Biochemist: The target is a DUF2007 domain-containing protein from Verrucomicrobiota.

Its sequence is: MKLFYTGPAVNAEMLLMMLEKHGIVGTQEFVDPSLPDDGDLNRETKVLVPEKEYERAHQLFYGEKEGEL

The starting minibinder is: SLADRPLSDEERDRLFGELLDEVLEHARREGITNARSIREIAEKYYDRIAEIRIPENLAQQLRFTQEIAAALVREKERLDRARRRRQ

Predicted starting complex, target first:
């Protein structure tokens, strides 16, 4: 698994939903797992993707713009 | 999709505002508890967001869907304040 995104929990959930629609099974974990899960919508969250899927996921979201050198 | 003609910016803005009202009514009925519940609500409107905003790529579609999620965050805050005042 390779880190793809870090940000608010609500944004992590939106990203996971879209990855799943494209057949990429991602996972999420909190940046600080020792904090209680109190439903904070802005809790810092990591989204991870399989290493095999990382380039494809990056091209899907950034292919026109972020994939350039 | 609407009839095969381009929508004006004004028409797209109006349709998106109507969609947002529908999303917020949905949230009021079901409640918003965490980020997962926001995702579940936003996901139901995913295709309609795309029909109105016509994203050029997935990053743009994500951005439009995140606009809906942001409105749901604000609505949760509003509902939480109202609950403290006993509705």
């Amino acid at each position: 698994m390779k880190l793809f995104y870090t940000g608010p929990a609500v944004n992590a959930e939106m990203l996971l939903m879209m990855l799943e629609k494209h057949g990429i099974v991602g996972t999420q974990e909190f940046v600080d797992p020792s904090l209680p899960d109190d439903g904070d919508l802005n809790r810092e969250t990591k989204v991870l993707v399989p290493e095999k899927e990382y380039e494809r996921a990056h091209q899907l979201f950034y292919g026109e713009k972020e994939g350039e050198l | 999709s609407l009839a095969d003609r381009p929508l004006s910016d004004e028409e797209r803005d109006r349709l998106f505002g109507e969609l947002l009202d529908e999303v917020l009514e949905h949230a009021r009925r079901e409640g918003i508890t965490n980020a997962r519940s926001i995702r579940e609500i936003a996901e139901k409107y995913y295709d309609r967001i795309a029909e109105i905003r016509i994203p050029e790529n997935l990053a743009q579609q994500l951005r439009f869907t995140q606009e809906i999620a942001a409105a749901l965050v604000r609505e949760k805050e509003r509902l939480d304040r109202a609950r403290r005042r006993r509705q």

Every structure and outcome here comes from computation, not from measurement. Is the Asn57Arg variant predicted to bind less well than the starting design, our first reference?

Structural biologist: Yes, far less well. Asn57 sits in a binder loop and only grazes target Glu64. Arginine might seem a good partner for that acid, but the variant has no reliable modelled pose, so the contacts cannot explain the loss.

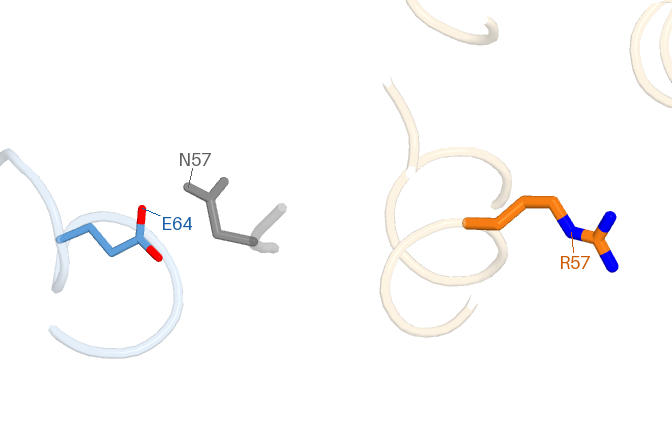
Asn57Arg laid onto the reference pose near target Glu64, with the old side chain gray, the new one orange and the target's residues blue. Here and below, any dashes link polar atoms that lie close in one sampled model; a bond that most other predictions lack is treated as absent in the text.

Biochemist: How would Glu56Val, Ala59Leu and Gln61Val together change engagement with the target?

Structural biologist: They greatly weaken predicted engagement. In the reference, the binder's loop residue Glu56 makes no consistent contact, while Ala59 and Gln61 in helix 3 rest on target Phe61 and Met18, respectively. The variant cannot be placed confidently, and no single mutation can be blamed.

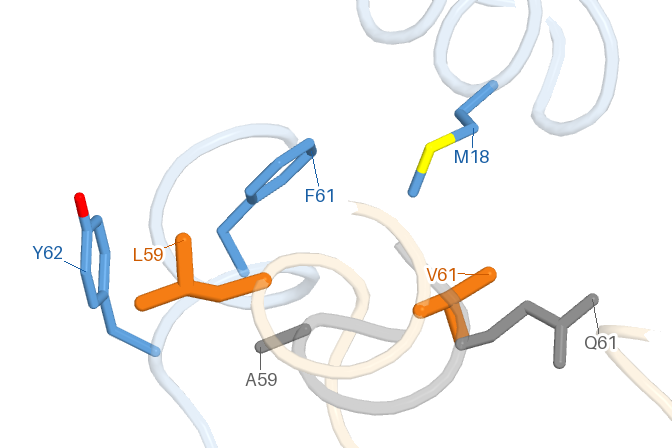
Ala59Leu and Gln61Val with target Met18, Phe61 and Tyr62.

Biochemist: The Asn34Ile variant and the reference bind about equally: true or false?

Structural biologist: False; it is predicted to bind far worse. Asn34, in a binder loop, just brushes target Gly39 and Leu41. With isoleucine, no dependable pose emerges. Perhaps the loop needs a backbone shape that asparagine adopts more easily.

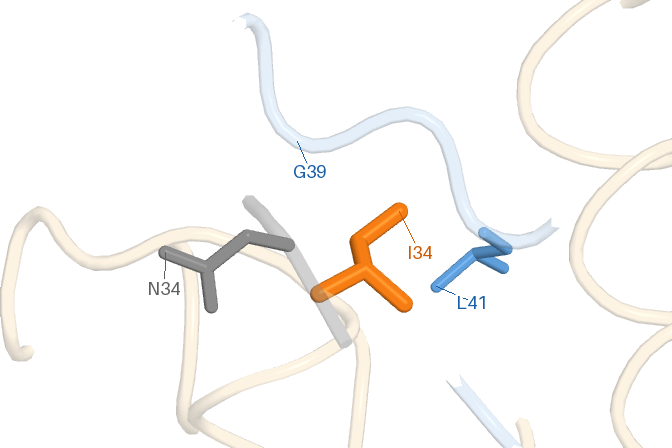
Asn34Ile with target Gly39 and Leu41.

Biochemist: If you tried Ile38Tyr, Ala42Phe and Lys76Ile, what would you anticipate?

Structural biologist: A steep decline in predicted binding. In binder helix 2, Ile38 lies against target Val10 and Leu41, and Ala42 against target Met14. Lys76, in helix 3, also meets target Leu41. Two new aromatic rings may crowd this face, but the variant's pose is uncertain and the three effects are inseparable.

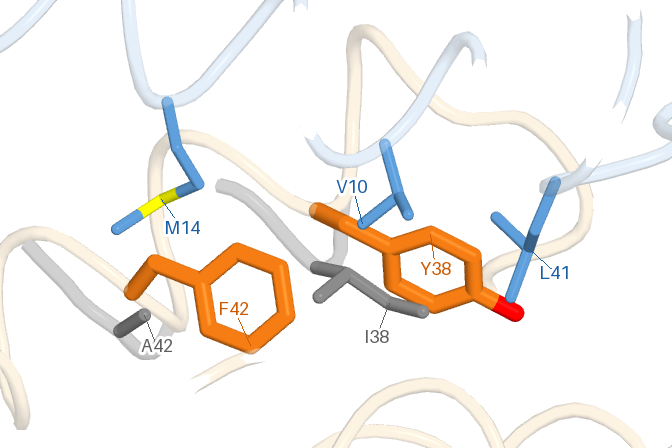
Ile38Tyr and Ala42Phe with target Val10, Met14 and Leu41.

Biochemist: What happens to affinity when Leu62Phe is introduced?

Structural biologist: Predicted affinity rises, and this becomes the reference. The leucine in binder helix 3 touches target Met14, Leu15, Met18 and Phe61. Phenylalanine keeps Leu15 and Met18 and trades the others for target Tyr5, Asn11 and Leu69, so its broad ring may fill this largely hydrophobic patch better. Binder Ala59 also gains a backbone hydrogen bond with target Phe61.

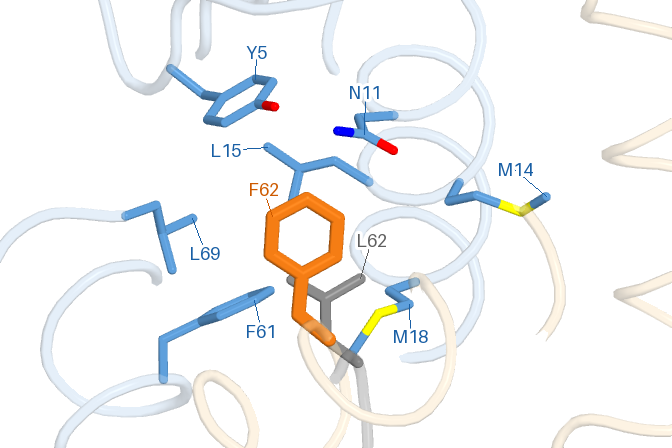
Leu62Phe with target Tyr5, Asn11, Met14, Leu15, Met18, Phe61 and Leu69.

Biochemist: Does a variant with Asn57Phe, Ala59Phe and Phe62Met bind less well than this reference?

Structural biologist: Yes, far less well in the prediction. Binder positions 57 and 59 stop packing against target Phe61, although the backbone hydrogen bond survives. Methionine at 62 reaches only target Met18 and Phe61. Losing the ring plausibly matters, though that mutation is not isolated.

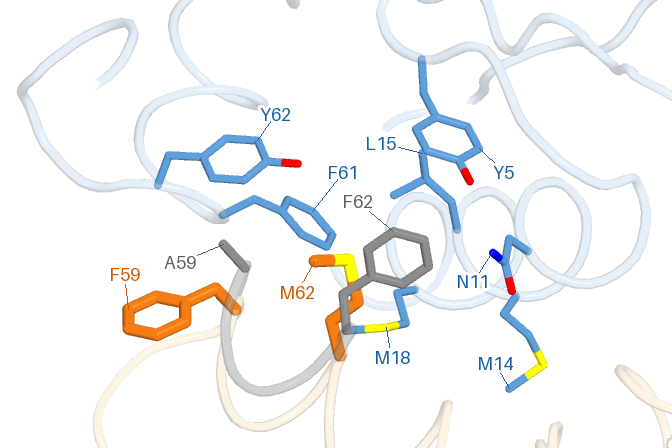
Phe62Met and Ala59Phe with target Tyr5, Asn11, Leu15, Met18, Phe61 and Tyr62.

Biochemist: How would Ile38Asp, Ala59Phe and Lys76Tyr change engagement?

Structural biologist: They sharply weaken modelled engagement, leaving no trustworthy pose. In the reference, binder Ile38 and Lys76 share target Leu41, and binder Ala59 sits against target Phe61 and Tyr62. A charge at the hydrophobic position 38 could be costly, as could either added ring.

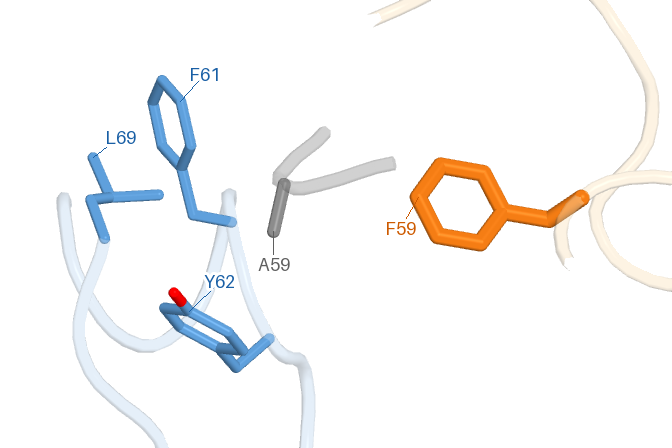
Ala59Phe laid onto the reference pose, with target Phe61, Tyr62 and Leu69.

Biochemist: Suppose I claim that the Phe62Tyr variant binds about as well as the reference. True or false?

Structural biologist: False; it is expected to bind worse. Tyrosine forms a hydrogen bond to the backbone of target Asn11, but loses target Tyr5, and binder Ala59 loses its backbone bond to target Phe61. Accommodating the hydroxyl may cost more here than the new bond returns.

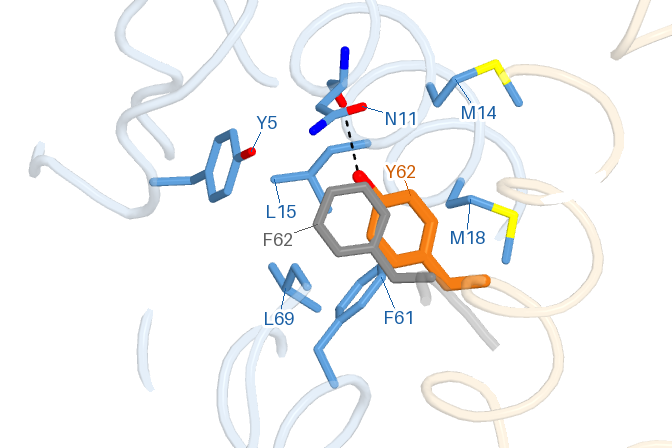
Phe62Tyr with target Tyr5, Asn11, Met14, Leu15, Met18 and Phe61.

Biochemist: What outcome would you anticipate from Leu58Phe?

Structural biologist: A decline in computed binding. At this helix 3 position, both side chains meet target Met18, His22, Leu60 and Phe61, but only leucine has a backbone hydrogen bond to that Phe61. Binder Asn57, Ala59 and Phe62 also lose contacts, suggesting that the bulkier ring displaces its neighbours.

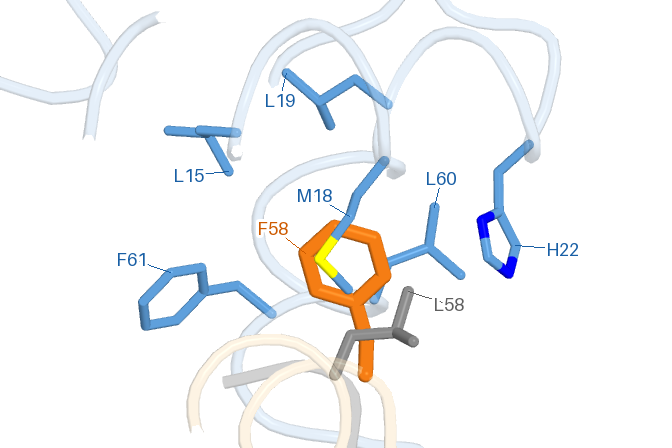
Leu58Phe with target Met18, His22, Leu60 and Phe61.

Biochemist: What does Gln61Met do to affinity?

Structural biologist: Predicted affinity rises, so Met61 joins Phe62 in the reference. Both glutamine and methionine lie against target Met18 from binder helix 3, and a few contacts elsewhere disappear. The likely gain is chemical: a flexible, nonpolar side chain suits a methionine neighbour better than a polar amide does.

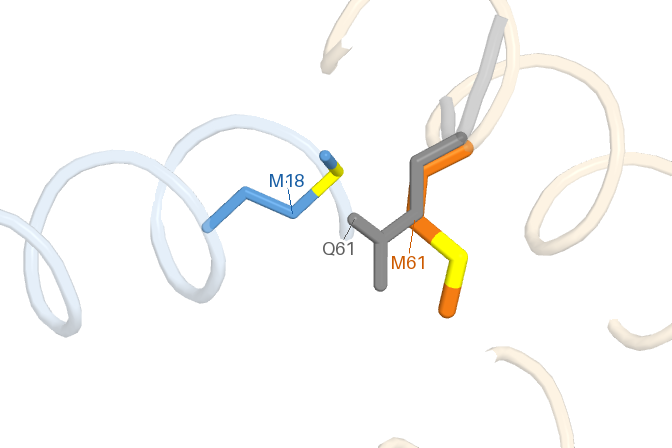
Gln61Met with target Met18.

Biochemist: Does combining Ile52Ala, Leu58Phe and Gln66Met give weaker binding than the new reference?

Structural biologist: Yes, predicted binding is weaker. Binder position 52 has no stable target contact either way. Position 58 exchanges target Met18 for Leu69, and position 66 adds target Met14 to Asn11. Binder Met61 also loses target Met18, and binder Ala59 its backbone bond. Those losses may outweigh a new salt bridge from binder Asp47 to target Lys21.

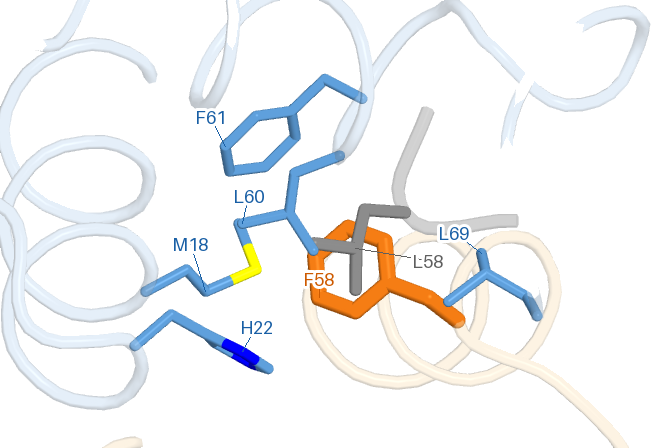
Leu58Phe with target Met18, His22, Leu60, Phe61 and Leu69.

Biochemist: How would Gln66Met alone change engagement?

Structural biologist: It weakens predicted engagement. Either side chain in binder helix 3 touches target Asn11, while target Met14 gains binder Phe62 and loses binder Thr65. Glutamine may be the better partner for a polar asparagine in this setting, but the contacts offer little explanation.

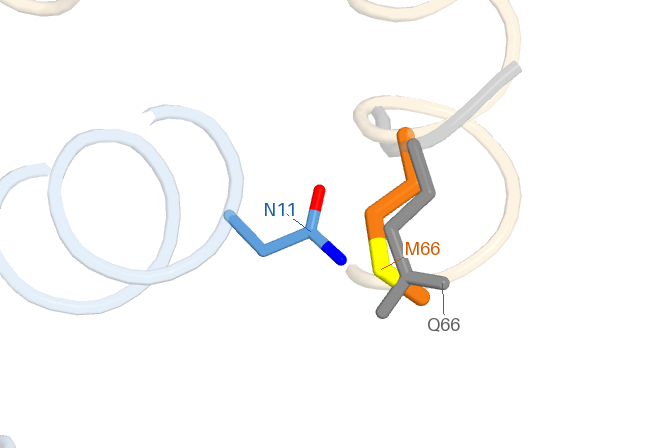
Gln66Met with target Asn11.

Biochemist: True or false: Ile38Lys leaves binding about equal to the reference?

Structural biologist: False; modelled binding is far worse. Isoleucine covers target Val10 and Leu41. Lysine keeps Leu41 but leaves Val10 for target Ala9 and Glu13, and nearby binder Ala35 and Arg36 lose their packing. This part of helix 2 seems to need a nonpolar anchor, even with an acid close by.

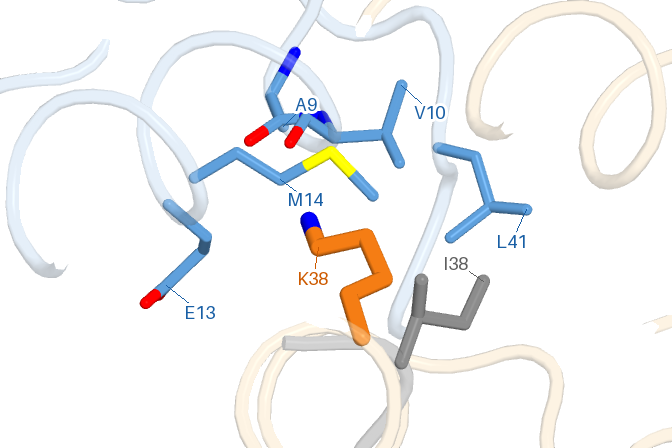
Ile38Lys with target Ala9, Val10, Glu13 and Leu41.

Biochemist: If you tried Ala59Met, Phe62Ala and Ala69Val, what would you expect?

Structural biologist: A decline in predicted binding. Alanine at binder position 62 keeps target Met18 but gives up Tyr5, Asn11 and Leu15. Binder position 59 loses its backbone bond, while 69 still meets target Met14. The space left by the ring is a plausible cause, though the other mutations may contribute.

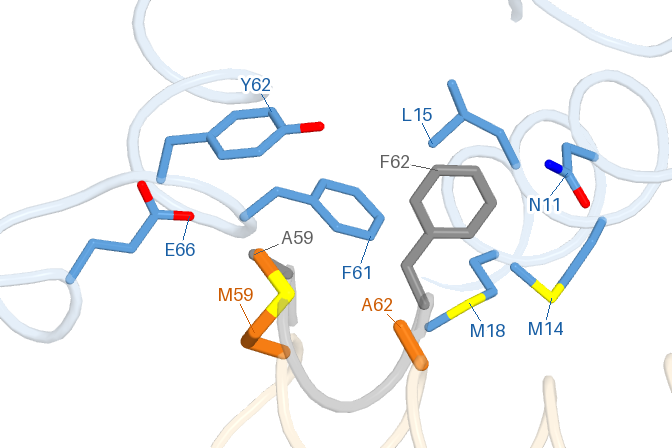
Phe62Ala and Ala59Met with target Asn11, Leu15, Met18, Phe61 and Tyr62.

Biochemist: What happens to affinity with Phe62Tyr, now that the binder carries Met61?

Structural biologist: Computed affinity falls again. Tyrosine bonds to the backbone of target Asn11 and loses target Tyr5, while binder Ala59 loses its bond to target Phe61 and its contact with target Tyr62. Binder Met61 apparently does not alter that trade.

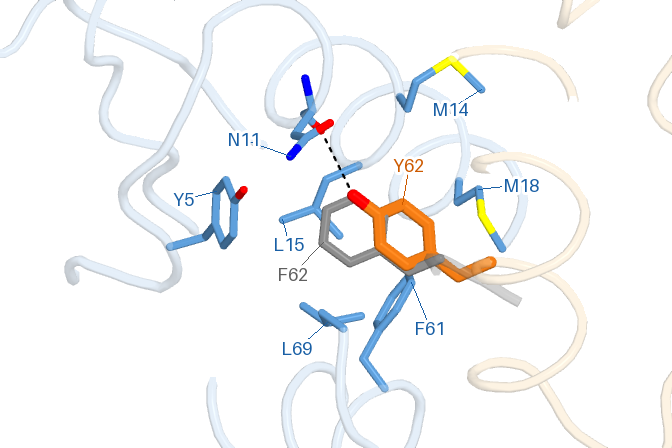
Phe62Tyr with target Tyr5, Asn11, Met14, Leu15, Met18 and Phe61.

Biochemist: Does the variant with Leu58Pro, Phe62Tyr and Gln66Met bind less well than the reference?

Structural biologist: No, it is predicted to bind better, and all three mutations enter the reference. Binder Pro58 releases target Met18 but keeps His22, Leu60 and Phe61. Binder Tyr62 bonds to the backbone of target Asn11 and nestles against Met14, Leu15, Met18 and Leu69. Binder Met66 adds target Met14, and binder Glu43 gains a salt bridge to target Lys21.

Phe62Tyr and Gln66Met each hurt alone, so their effects appear to depend on context. A smaller residue near the start of helix 3 may let them settle differently, but proline's share is not isolated.

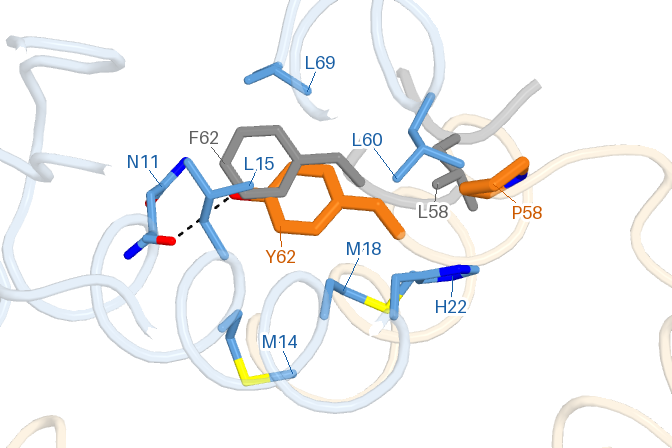
Phe62Tyr and Leu58Pro with target Asn11, Met14, Leu15, Met18, His22, Leu60 and Leu69.

Biochemist: How would Pro58Val change engagement?

Structural biologist: It leaves predicted engagement essentially unchanged, and the reference keeps proline. Valine touches the same target residues, His22, Leu60 and Phe61. This suggests that compact nonpolar shape matters more here than proline's constrained backbone.

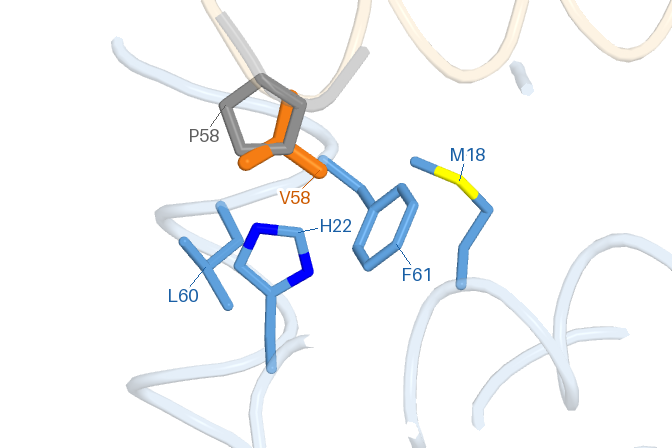
Pro58Val with target Met18, His22, Leu60 and Phe61.

Biochemist: The Ala35Leu variant and the reference bind about equally: true or false?

Structural biologist: False; it is predicted to bind far worse. Leucine keeps target Ala9 and Val10 but swaps Glu13 for Leu41. Binder Arg36 stops packing against target Glu13, binder Ile38 against target Val10, and binder Thr65 against target Met17. The extra bulk probably wedges helix 2 away.

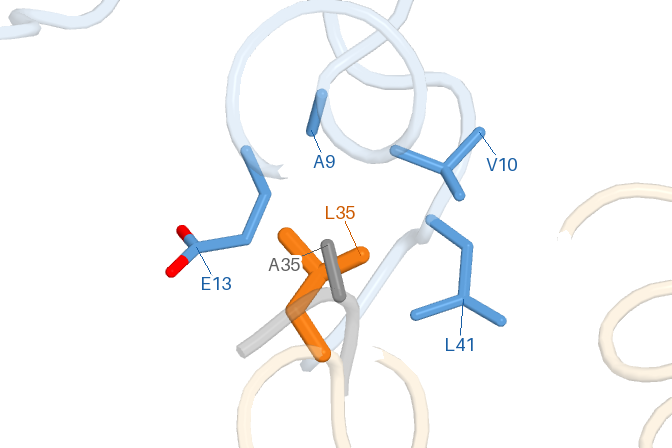
Ala35Leu with target Ala9, Val10, Glu13 and Leu41.

Biochemist: Which design comes out best overall?

Structural biologist: The one carrying Leu58Pro, Gln61Met, Leu62Tyr and Gln66Met. It is predicted to bind far better than the start, with a confidently modelled interface.

Its sequence is: SLADRPLSDEERDRLFGELLDEVLEHARREGITNARSIREIAEKYYDRIAEIRIPENPAQMYRFTMEIAAALVREKERLDRARRRRQ

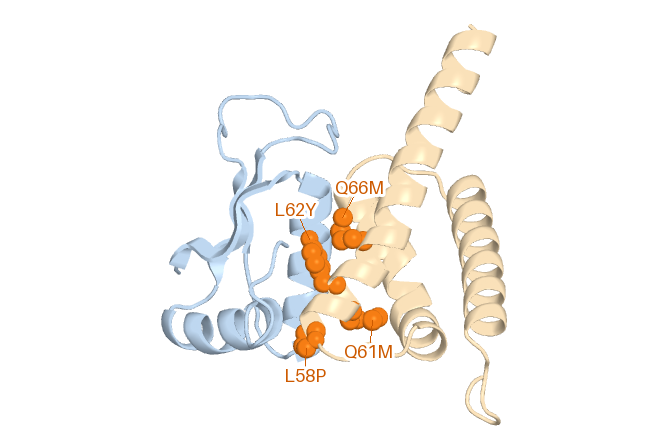
The whole final complex, with the target pale blue, the binder pale orange and side chains that differ from the start as orange spheres.

Biochemist: What does this target want from a binder?

Structural biologist: The predictions favor two helices covering its methionine-rich surface. On binder helix 2, they favor small Ala35 and hydrophobic Ile38 beside target Val10. Binder Ala42 and Tyr46 cover target Met14, Met17 and Met18 between them, while binder Arg36 and Arg39 pair with target Glu13, and binder Glu43 with target Lys21. Those covering and charged roles rest on modelled contacts alone.

On binder helix 3, they favor nonpolar methionine at 61 against target Met18 and an aromatic ring at 62 against target Leu15 and Met18. Phenylalanine is preferred with binder Leu58 and Gln66, while tyrosine does well together with compact proline or valine at 58 and methionine at 66. Binder Val73 and Lys76 complete the cover over target Leu41.

The predictions argue against bulk at binder position 35, charge at 38 and phenylalanine at 58. Larger residues at 59 also fare poorly, though they appear only in combinations. The binder's loop residues Asn34 and Asn57 are best kept, since a residue that scarcely meets the target can still be costly to replace.